The target was a nuclear transport factor 2 family protein from Pseudomonadota.

Target sequence: MKTHQWLVYIGLVLAAGPALAWPSGCGLSKITGSRELHQFLSLRAVEVVRRAASRDDGLAVLVAPSASFNLGAGDVGRPLGTGVDGARELARTMGADTYRFLGWDYMDVPADPCSKHKVEVEFIDSRNKNVSRVEFTFEAGRVVSADGWERSFETGRL

Starting minibinder sequence: QDYDLEFGPNGVVVRFRGKNAEKKLKAFKDAGFKVEGNLAYVDLDPKLFSPEIREEAAEARAAAEKDKKAGPLIPMKELDSIAKLLELLLKV

Computed backbone of the complex, before any changes:
């Protein structure tokens, strides 16, 4: 018997088909405050990038199959693909060794953990002096889109 | 809500409240997190940063101590500890 609730939820959804509702709160039922949900999902966005970079089997549970991934620069958008493949391409392209959160004190996100939420994270490739600011859109606790813009920086001017 | 997620100089900090706080803090301590008072957190080693970013990470940490809205830099190498924190938080 599998002991992890998120593995059980994914297995049940796959076995029962797409109409089976996610358990109450879509696996996030203990998170009832808007600020807490925003902070939790910000950390989950970083976890998505970590799993994508490490080719972790658990990536698929955090990323919608049709999720779109984009990383542009200047005036030019750049689609990176969809689903787990898009997430892996984002992680590879960013090459991040460091991150920081943006909008940590954001308070107007609804408290419903299964509705759409947006969080923003900066990922830093310190060796190549590149910063990617990425907005992740979550729905039901999974990434449905990630839209980023990269820029160079000079040492001391991050 | 029995806890707050807070931003501290080392990244994410969990503050527990209420009558169950002691039990939850013990669960976090048993899982290997640093516990001080009602706080559980990951204690970041500065050596986890690449040499190229360490000075900027120290400056960002100092700025985050002065202005709690500013975020410190956090090394990607500590993500496994943060993932464990999030999973444990959902269980307690």
């Amino acid at each position: 018997m599998k002991t992890h609730q998120w593995l059980v939820y994914i297995g049940l959804v796959l076995a029962a088909g797409p109409a089976l509702a996610w358990p109450s709160g879509c696996g996030l039922s203990k998170i009832t405050g808007s600020r807490e949900l925003h902070q939790f999902l910000s950390l989950r966005a970083v976890e998505v990038v970590r799993r994508a970079a490490s080719r972790d089997d658990g990536l698929a549970v955090l990323v919608a199959p049709s999720a779109s991934f984009n990383l542009g620069a200047g005036d030019v958008g750049r689609p990176l693909g969809t689903g787990v493949d898009g997430a892996r391409e984002l992680a590879r392209t960013m090459g991040a060794d460091t991150y920081r959160f943006l909008g940590w004190d954001y308070m107007d996100v609804p408290a419903d953990p299964c509705s759409k939420h947006k969080v923003e994270v900066e990922f830093i490739d310190s060796r190549n002096k590149n910063v990617s600011r990425v907005e992740f859109t979550f729905e039901a606790g999974r990434v449905v889109s990630a839209d980023g813009w990269e820029r160079s920086f000079e040492t001391g001017r991050l | 809500q029995d806890y707050d997620l807070e931003f501290g100089p080392n990244g994410v900090v969990v503050r527990f409240r209420g009558k169950n706080a002691e039990k939850k803090l013990k669960a976090f301590k048993d899982a290997g997190f640093k516990v001080e008072g009602n706080l559980a957190y990951v204690d970041l080693d500065p050596k986890l940063f690449s040499p190229e970013i360490r000075e900027e990470a120290a400056e960002a940490r100092a700025a985050a101590e002065k202005d709690k809205k500013a975020g410190p830099l956090i090394p990607m190498k500590e993500l496994d500890s943060i993932a464990k924190l999030l999973e444990l938080l959902l269980k307690v």

All structures and binding outcomes here were predicted by computation, and none was measured.

## Mutant 1: L73V

With L73V, the binder ended up with weaker predicted binding than the starting design. Its loop residue L73 had rested against target T98, R100 and L158. Valine kept R100 and met I124 but lost T98 and L158, suggesting that the shorter side chain could not span this patch. The starting design remained the reference.

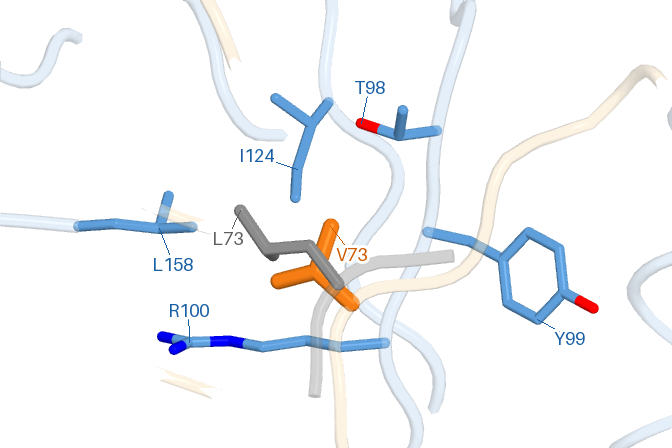
L73V beside target T98, R100, I124 and L158, with the old side chain gray, the new one orange and target residues blue. Only one of the repeated predictions is pictured each time, with dashes for its possible hydrogen bonds; a bond that most other predictions lack is treated as absent in the text.

## Mutant 2: P75A

The P75A substitution left predicted binding about as it was. Proline and alanine both only grazed target D97, T98 and Y99, so this binder loop position apparently gained little from the proline ring. The substitution was not kept.

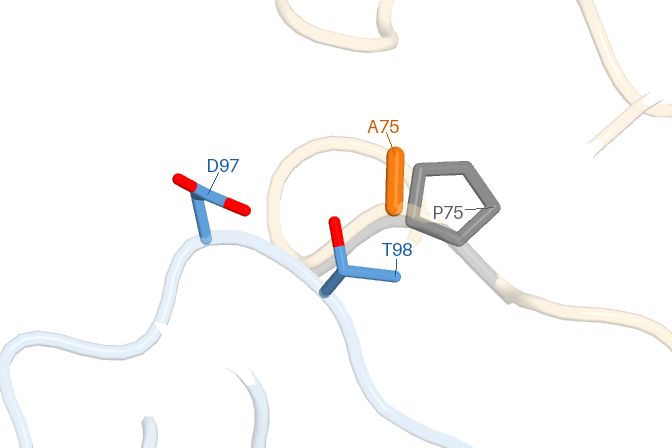
P75A near target D97 and T98.

## Mutant 3: Y3F, E59K, G71Q

For the mutant combining Y3F, E59K and G71Q, predicted binding grew stronger. In the binder's first strand, F3 lay against target E36 and formed a backbone hydrogen bond to it, where tyrosine had made only glancing contact. K59, in the second helix, brushed target G156, whereas glutamate had had no steady partner.

In a binder loop, G71 had skimmed target R100, but Q71 reached F101, L102 and G103. That added surface may have helped, although the comparison could not separate the substitutions. This mutant became the reference.

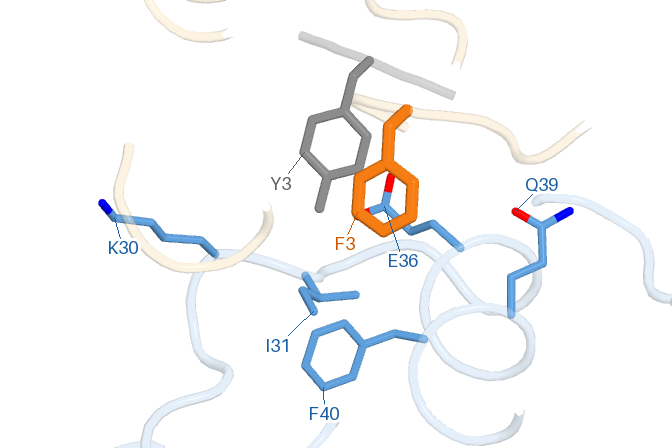
Y3F near target K30, I31, E36, Q39 and F40.

## Mutant 4: Q1R, E52L, L73R

Making Q1R, E52L and L73R together severely compromised predicted binding, and the binder could not be placed reliably. In the reference, binder Q1 had touched target E36 and D108, E52 had touched S126, and L73 had covered T98, R100 and L158. An arginine beside target R100 could be repelled, but no single cause was established. The reference stood.

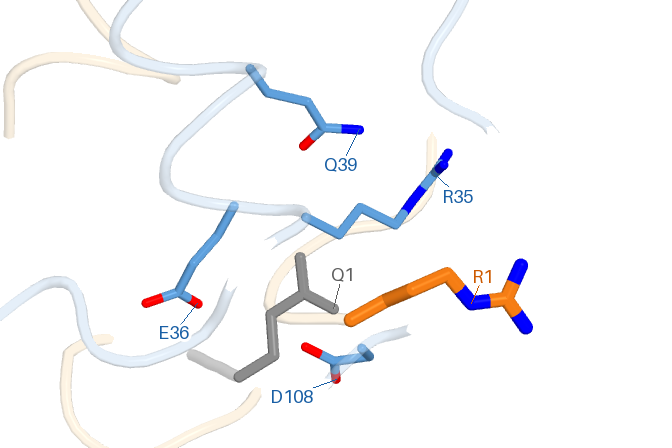
Q1R laid onto the reference pose, near target R35, E36, Q39 and D108.

## Mutant 5: I53H

As for I53H, the binder was predicted to bind less well. Both side chains met target S126 from this loop position, but neighboring binder E52 lost its contact with S126, and the binder's N-terminus lost contacts with target E36 and D108. The flat, polar ring may have fitted less well than isoleucine, though the local contacts did not show why. I53 was retained.

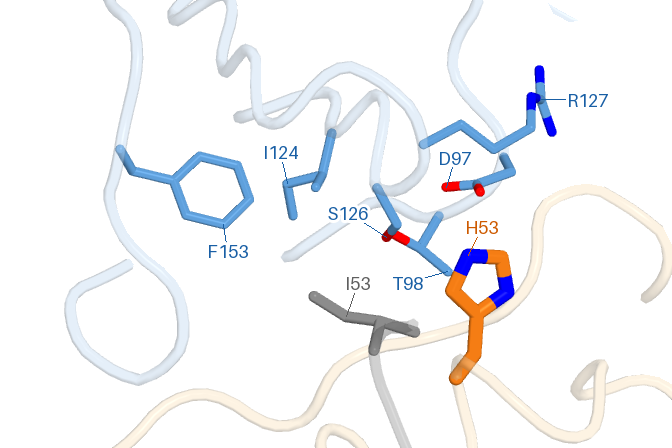
I53H near target T98, I124, S126 and F153.

## Mutant 6: Q1L

Q1L left modelled binding essentially unchanged. The binder's terminal glutamine had lain against target E36 and D108, while leucine only skirted K30, T32, G33 and E36. Backbone hydrogen bonds from binder D2 and F3 to target E36 also disappeared, suggesting that these contacts contributed little. The reference did not change.

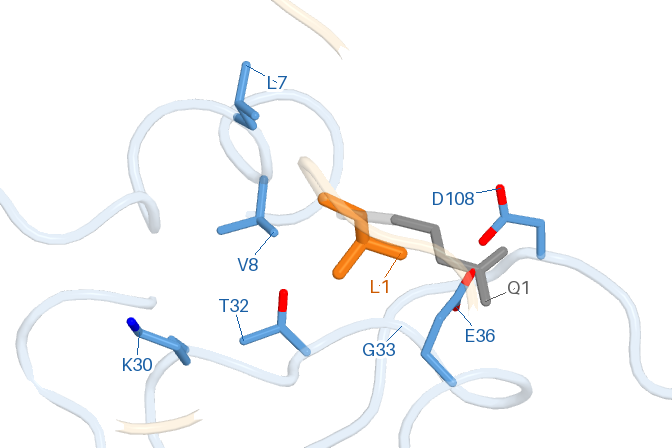
Q1L near target K30, T32, G33, E36 and D108.

## Mutant 7: F7L, L73D, L79F

For the F7L, L73D and L79F mutant, predicted binding strength shrank sharply, and no dependable complex emerged. Binder F7 had met the aromatic target residues F101 and W104, while L79, in the third helix, had met V46 and R50. The substitutions removed a ring at the first site, added one at the second and put a charge in place of nonpolar L73. Any of these could have spoiled the fit, and none was kept.

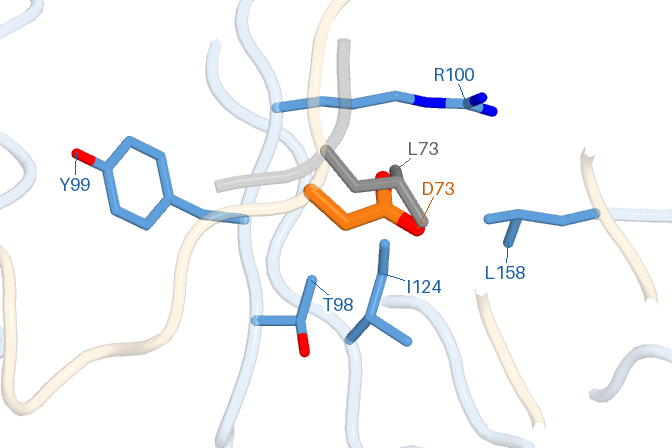
L73D laid onto the reference pose, near target T98, R100 and L158.

## Mutant 8: F3Y, P75F, K91E

Introducing F3Y, P75F and K91E greatly impaired predicted binding and left the binder's position uncertain. Binder F3 had contacted target E36, P75 had lightly touched D97 through Y99, and K91, in the third helix, had formed a backbone hydrogen bond to K30. A bulky ring at position 75 might have crowded the target strand, but the charge reversal at 91 could also have mattered. The mutant was discarded.

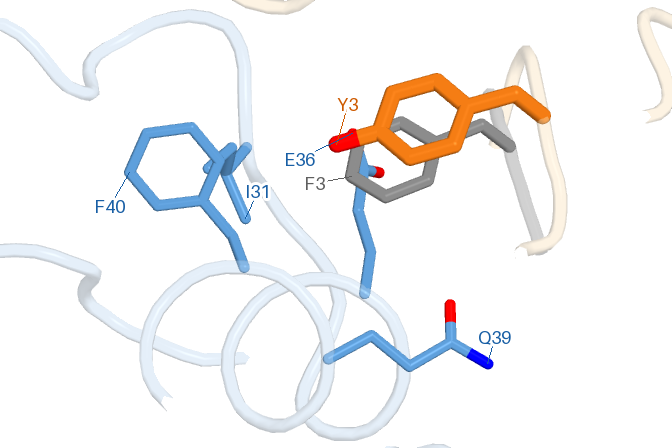
F3Y near target I31, E36, Q39 and F40.

## Mutant 9: D2N, D4E, L73Q

With D2N, D4E and L73Q, the binder ended up with far weaker predicted binding and a shifted pose. Binder N2 lacked the backbone hydrogen bond that D2 had made to target E36. Binder D4 had formed a salt bridge with target R35 and a hydrogen bond to Q39, whereas the longer E4 sat near the like charge of E36.

Binder Q73 had no lasting target contact, consistent with a need for leucine there, although the other substitutions may have shared the blame. The reference was retained.

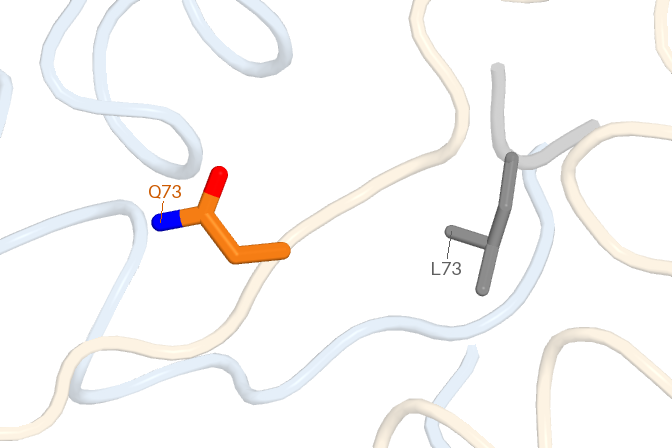
L73Q with the old binder laid onto the new pose, where no target residue was close enough to draw.

## Mutant 10: D2R

D2R left predicted binding much the same. The backbone hydrogen bond from binder D2 to target E36 gave way to arginine lying along target K30 and hydrogen bonding to its backbone. The flexible terminus apparently accommodated the charge reversal by exchanging partners. D2 stayed in the reference.

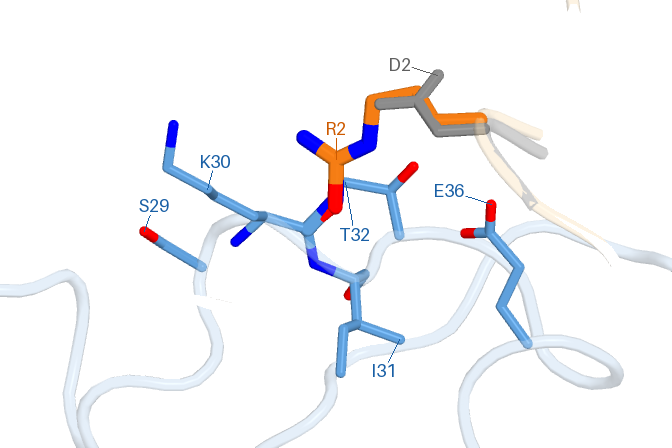
D2R near target K30, I31, T32 and E36.

## Mutant 11: Q1H

For the Q1H mutant, predicted binding persisted at about the same strength. Histidine only brushed target T32, G33, E36 and D108, loosening glutamine's contacts with the last two, and binder F3 lost its backbone hydrogen bond to E36. As with Q1L, the first side chain seemed to matter little. The substitution was not adopted.

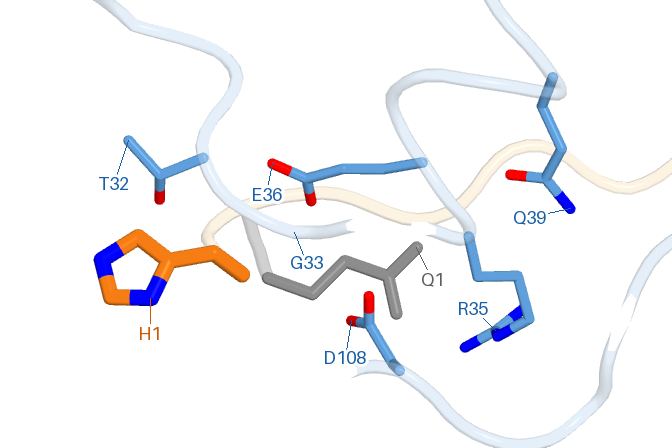
Q1H near target T32, G33, E36 and D108.

## Mutant 12: Q1D, F7M, L73N

Combining Q1D, F7M and L73N badly compromised predicted binding, with no trustworthy placement of the binder. Aspartate introduced a negative charge where binder Q1 had met acidic target E36 and D108, and methionine replaced the ring that had met F101 and W104. Asparagine put a polar group where leucine had covered target T98, R100 and L158. Every mutant lacking L73 had fared worse, but only L73V isolated that position. The reference held.

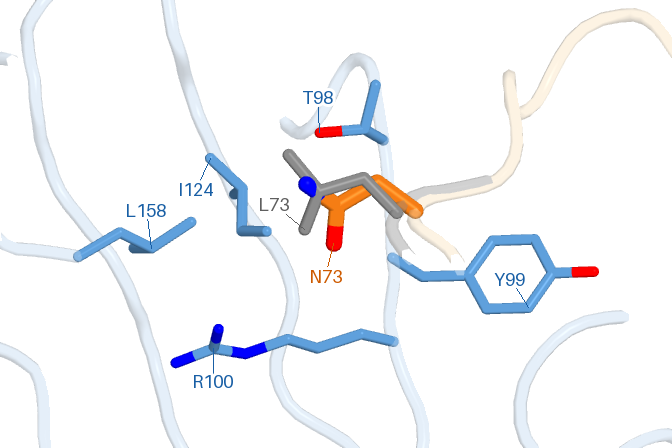
L73N near target T98, R100, I124 and L158.

## Mutant 13: F3Y

As for F3Y alone, the binder was predicted to bind about as well as before. Tyrosine, like phenylalanine, lay against target E36 and hydrogen bonded to it. This reversal suggested that the gain in mutant 3 came from E59K, G71Q or both, and that the loss in mutant 8 involved P75F or K91E. F3 was retained.

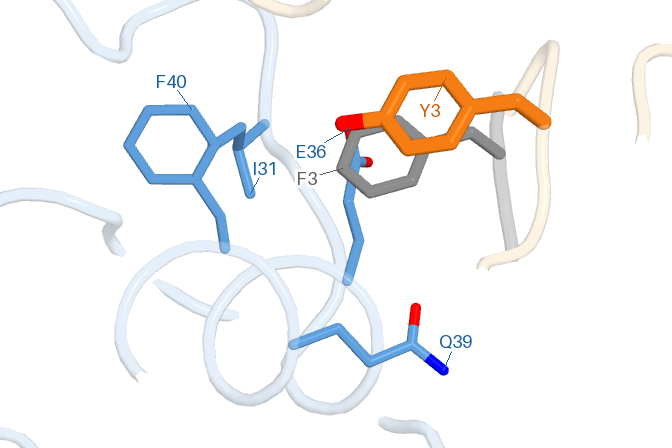
F3Y beside target I31, E36, Q39 and F40.

## Mutant 14: E52G

E52G strengthened predicted binding. Binder E52 had leaned on target S126, whereas glycine only grazed S126 and K129. Elsewhere, binder F7 gained contact with target Q39, and Q1 hydrogen bonded to the backbone of T32, while the backbone bonds from binder D2 and F3 to target E36 were lost. Glycine may have let the loop settle differently, but the contacts offered no clear explanation. This mutant became the reference.

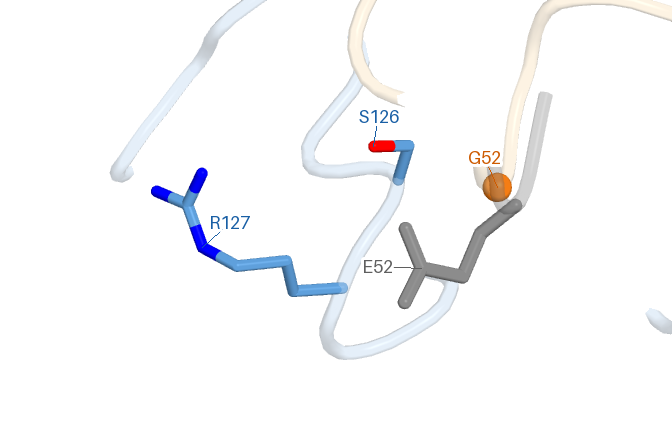
E52G near target S126 and R127.

## Mutant 15: L79M

For the L79M mutant, predicted binding strength grew. From the binder's third helix, leucine had contacted V46, E47 and R50 on a target helix. Methionine preserved these contacts and also reached L43, while binder M76 gained target A96 and binder A83 gained target E47. The longer, unbranched side chain probably let the helices fit more closely. L79M was carried forward.

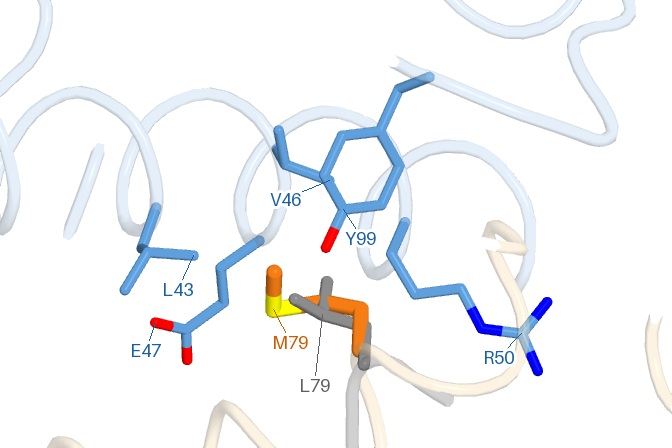
L79M near target L43, V46, E47, R50 and Y99.

## What the predictions favored

Mutant 15 was the best design overall. It carried Y3F, E52G, E59K, G71Q and L79M, and its predicted binding was far better than that of the starting design.

Final sequence: QDFDLEFGPNGVVVRFRGKNAEKKLKAFKDAGFKVEGNLAYVDLDPKLFSPGIREEAAKARAAAEKDKKAQPLIPMKEMDSIAKLLELLLKV

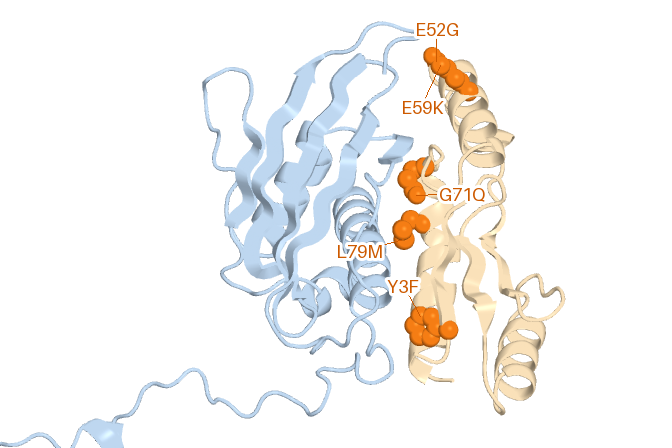
The final complex, with the target pale blue, the binder pale orange and side chains that differ from the start shown as orange spheres.

The predictions favored nonpolar side chains along the binder's third helix, with M76, M79, I82, L86 and L90 covering a target surface that included I31, F40, L43 and V46. Binder I74 and M76 made backbone hydrogen bonds with target Y99 and D97, and binder F7 and Q71 both met target F101 and W104. Salt bridges joined binder D4 to target R35 and binder D80 to target R50. Most of these contacts were never tested singly.

Single substitutions supported leucine at binder position 73, against target T98, R100 and L158, along with isoleucine at 53, glycine at 52 and flexible methionine at 79. Positions 1, 2, 3 and 75 tolerated the changes made there individually. The predictions argued against valine at 73 and histidine at 53. With less certainty, because the evidence came from combined substitutions, they also disfavored polar or charged residues at 73 and loss of the aromatic ring at 7.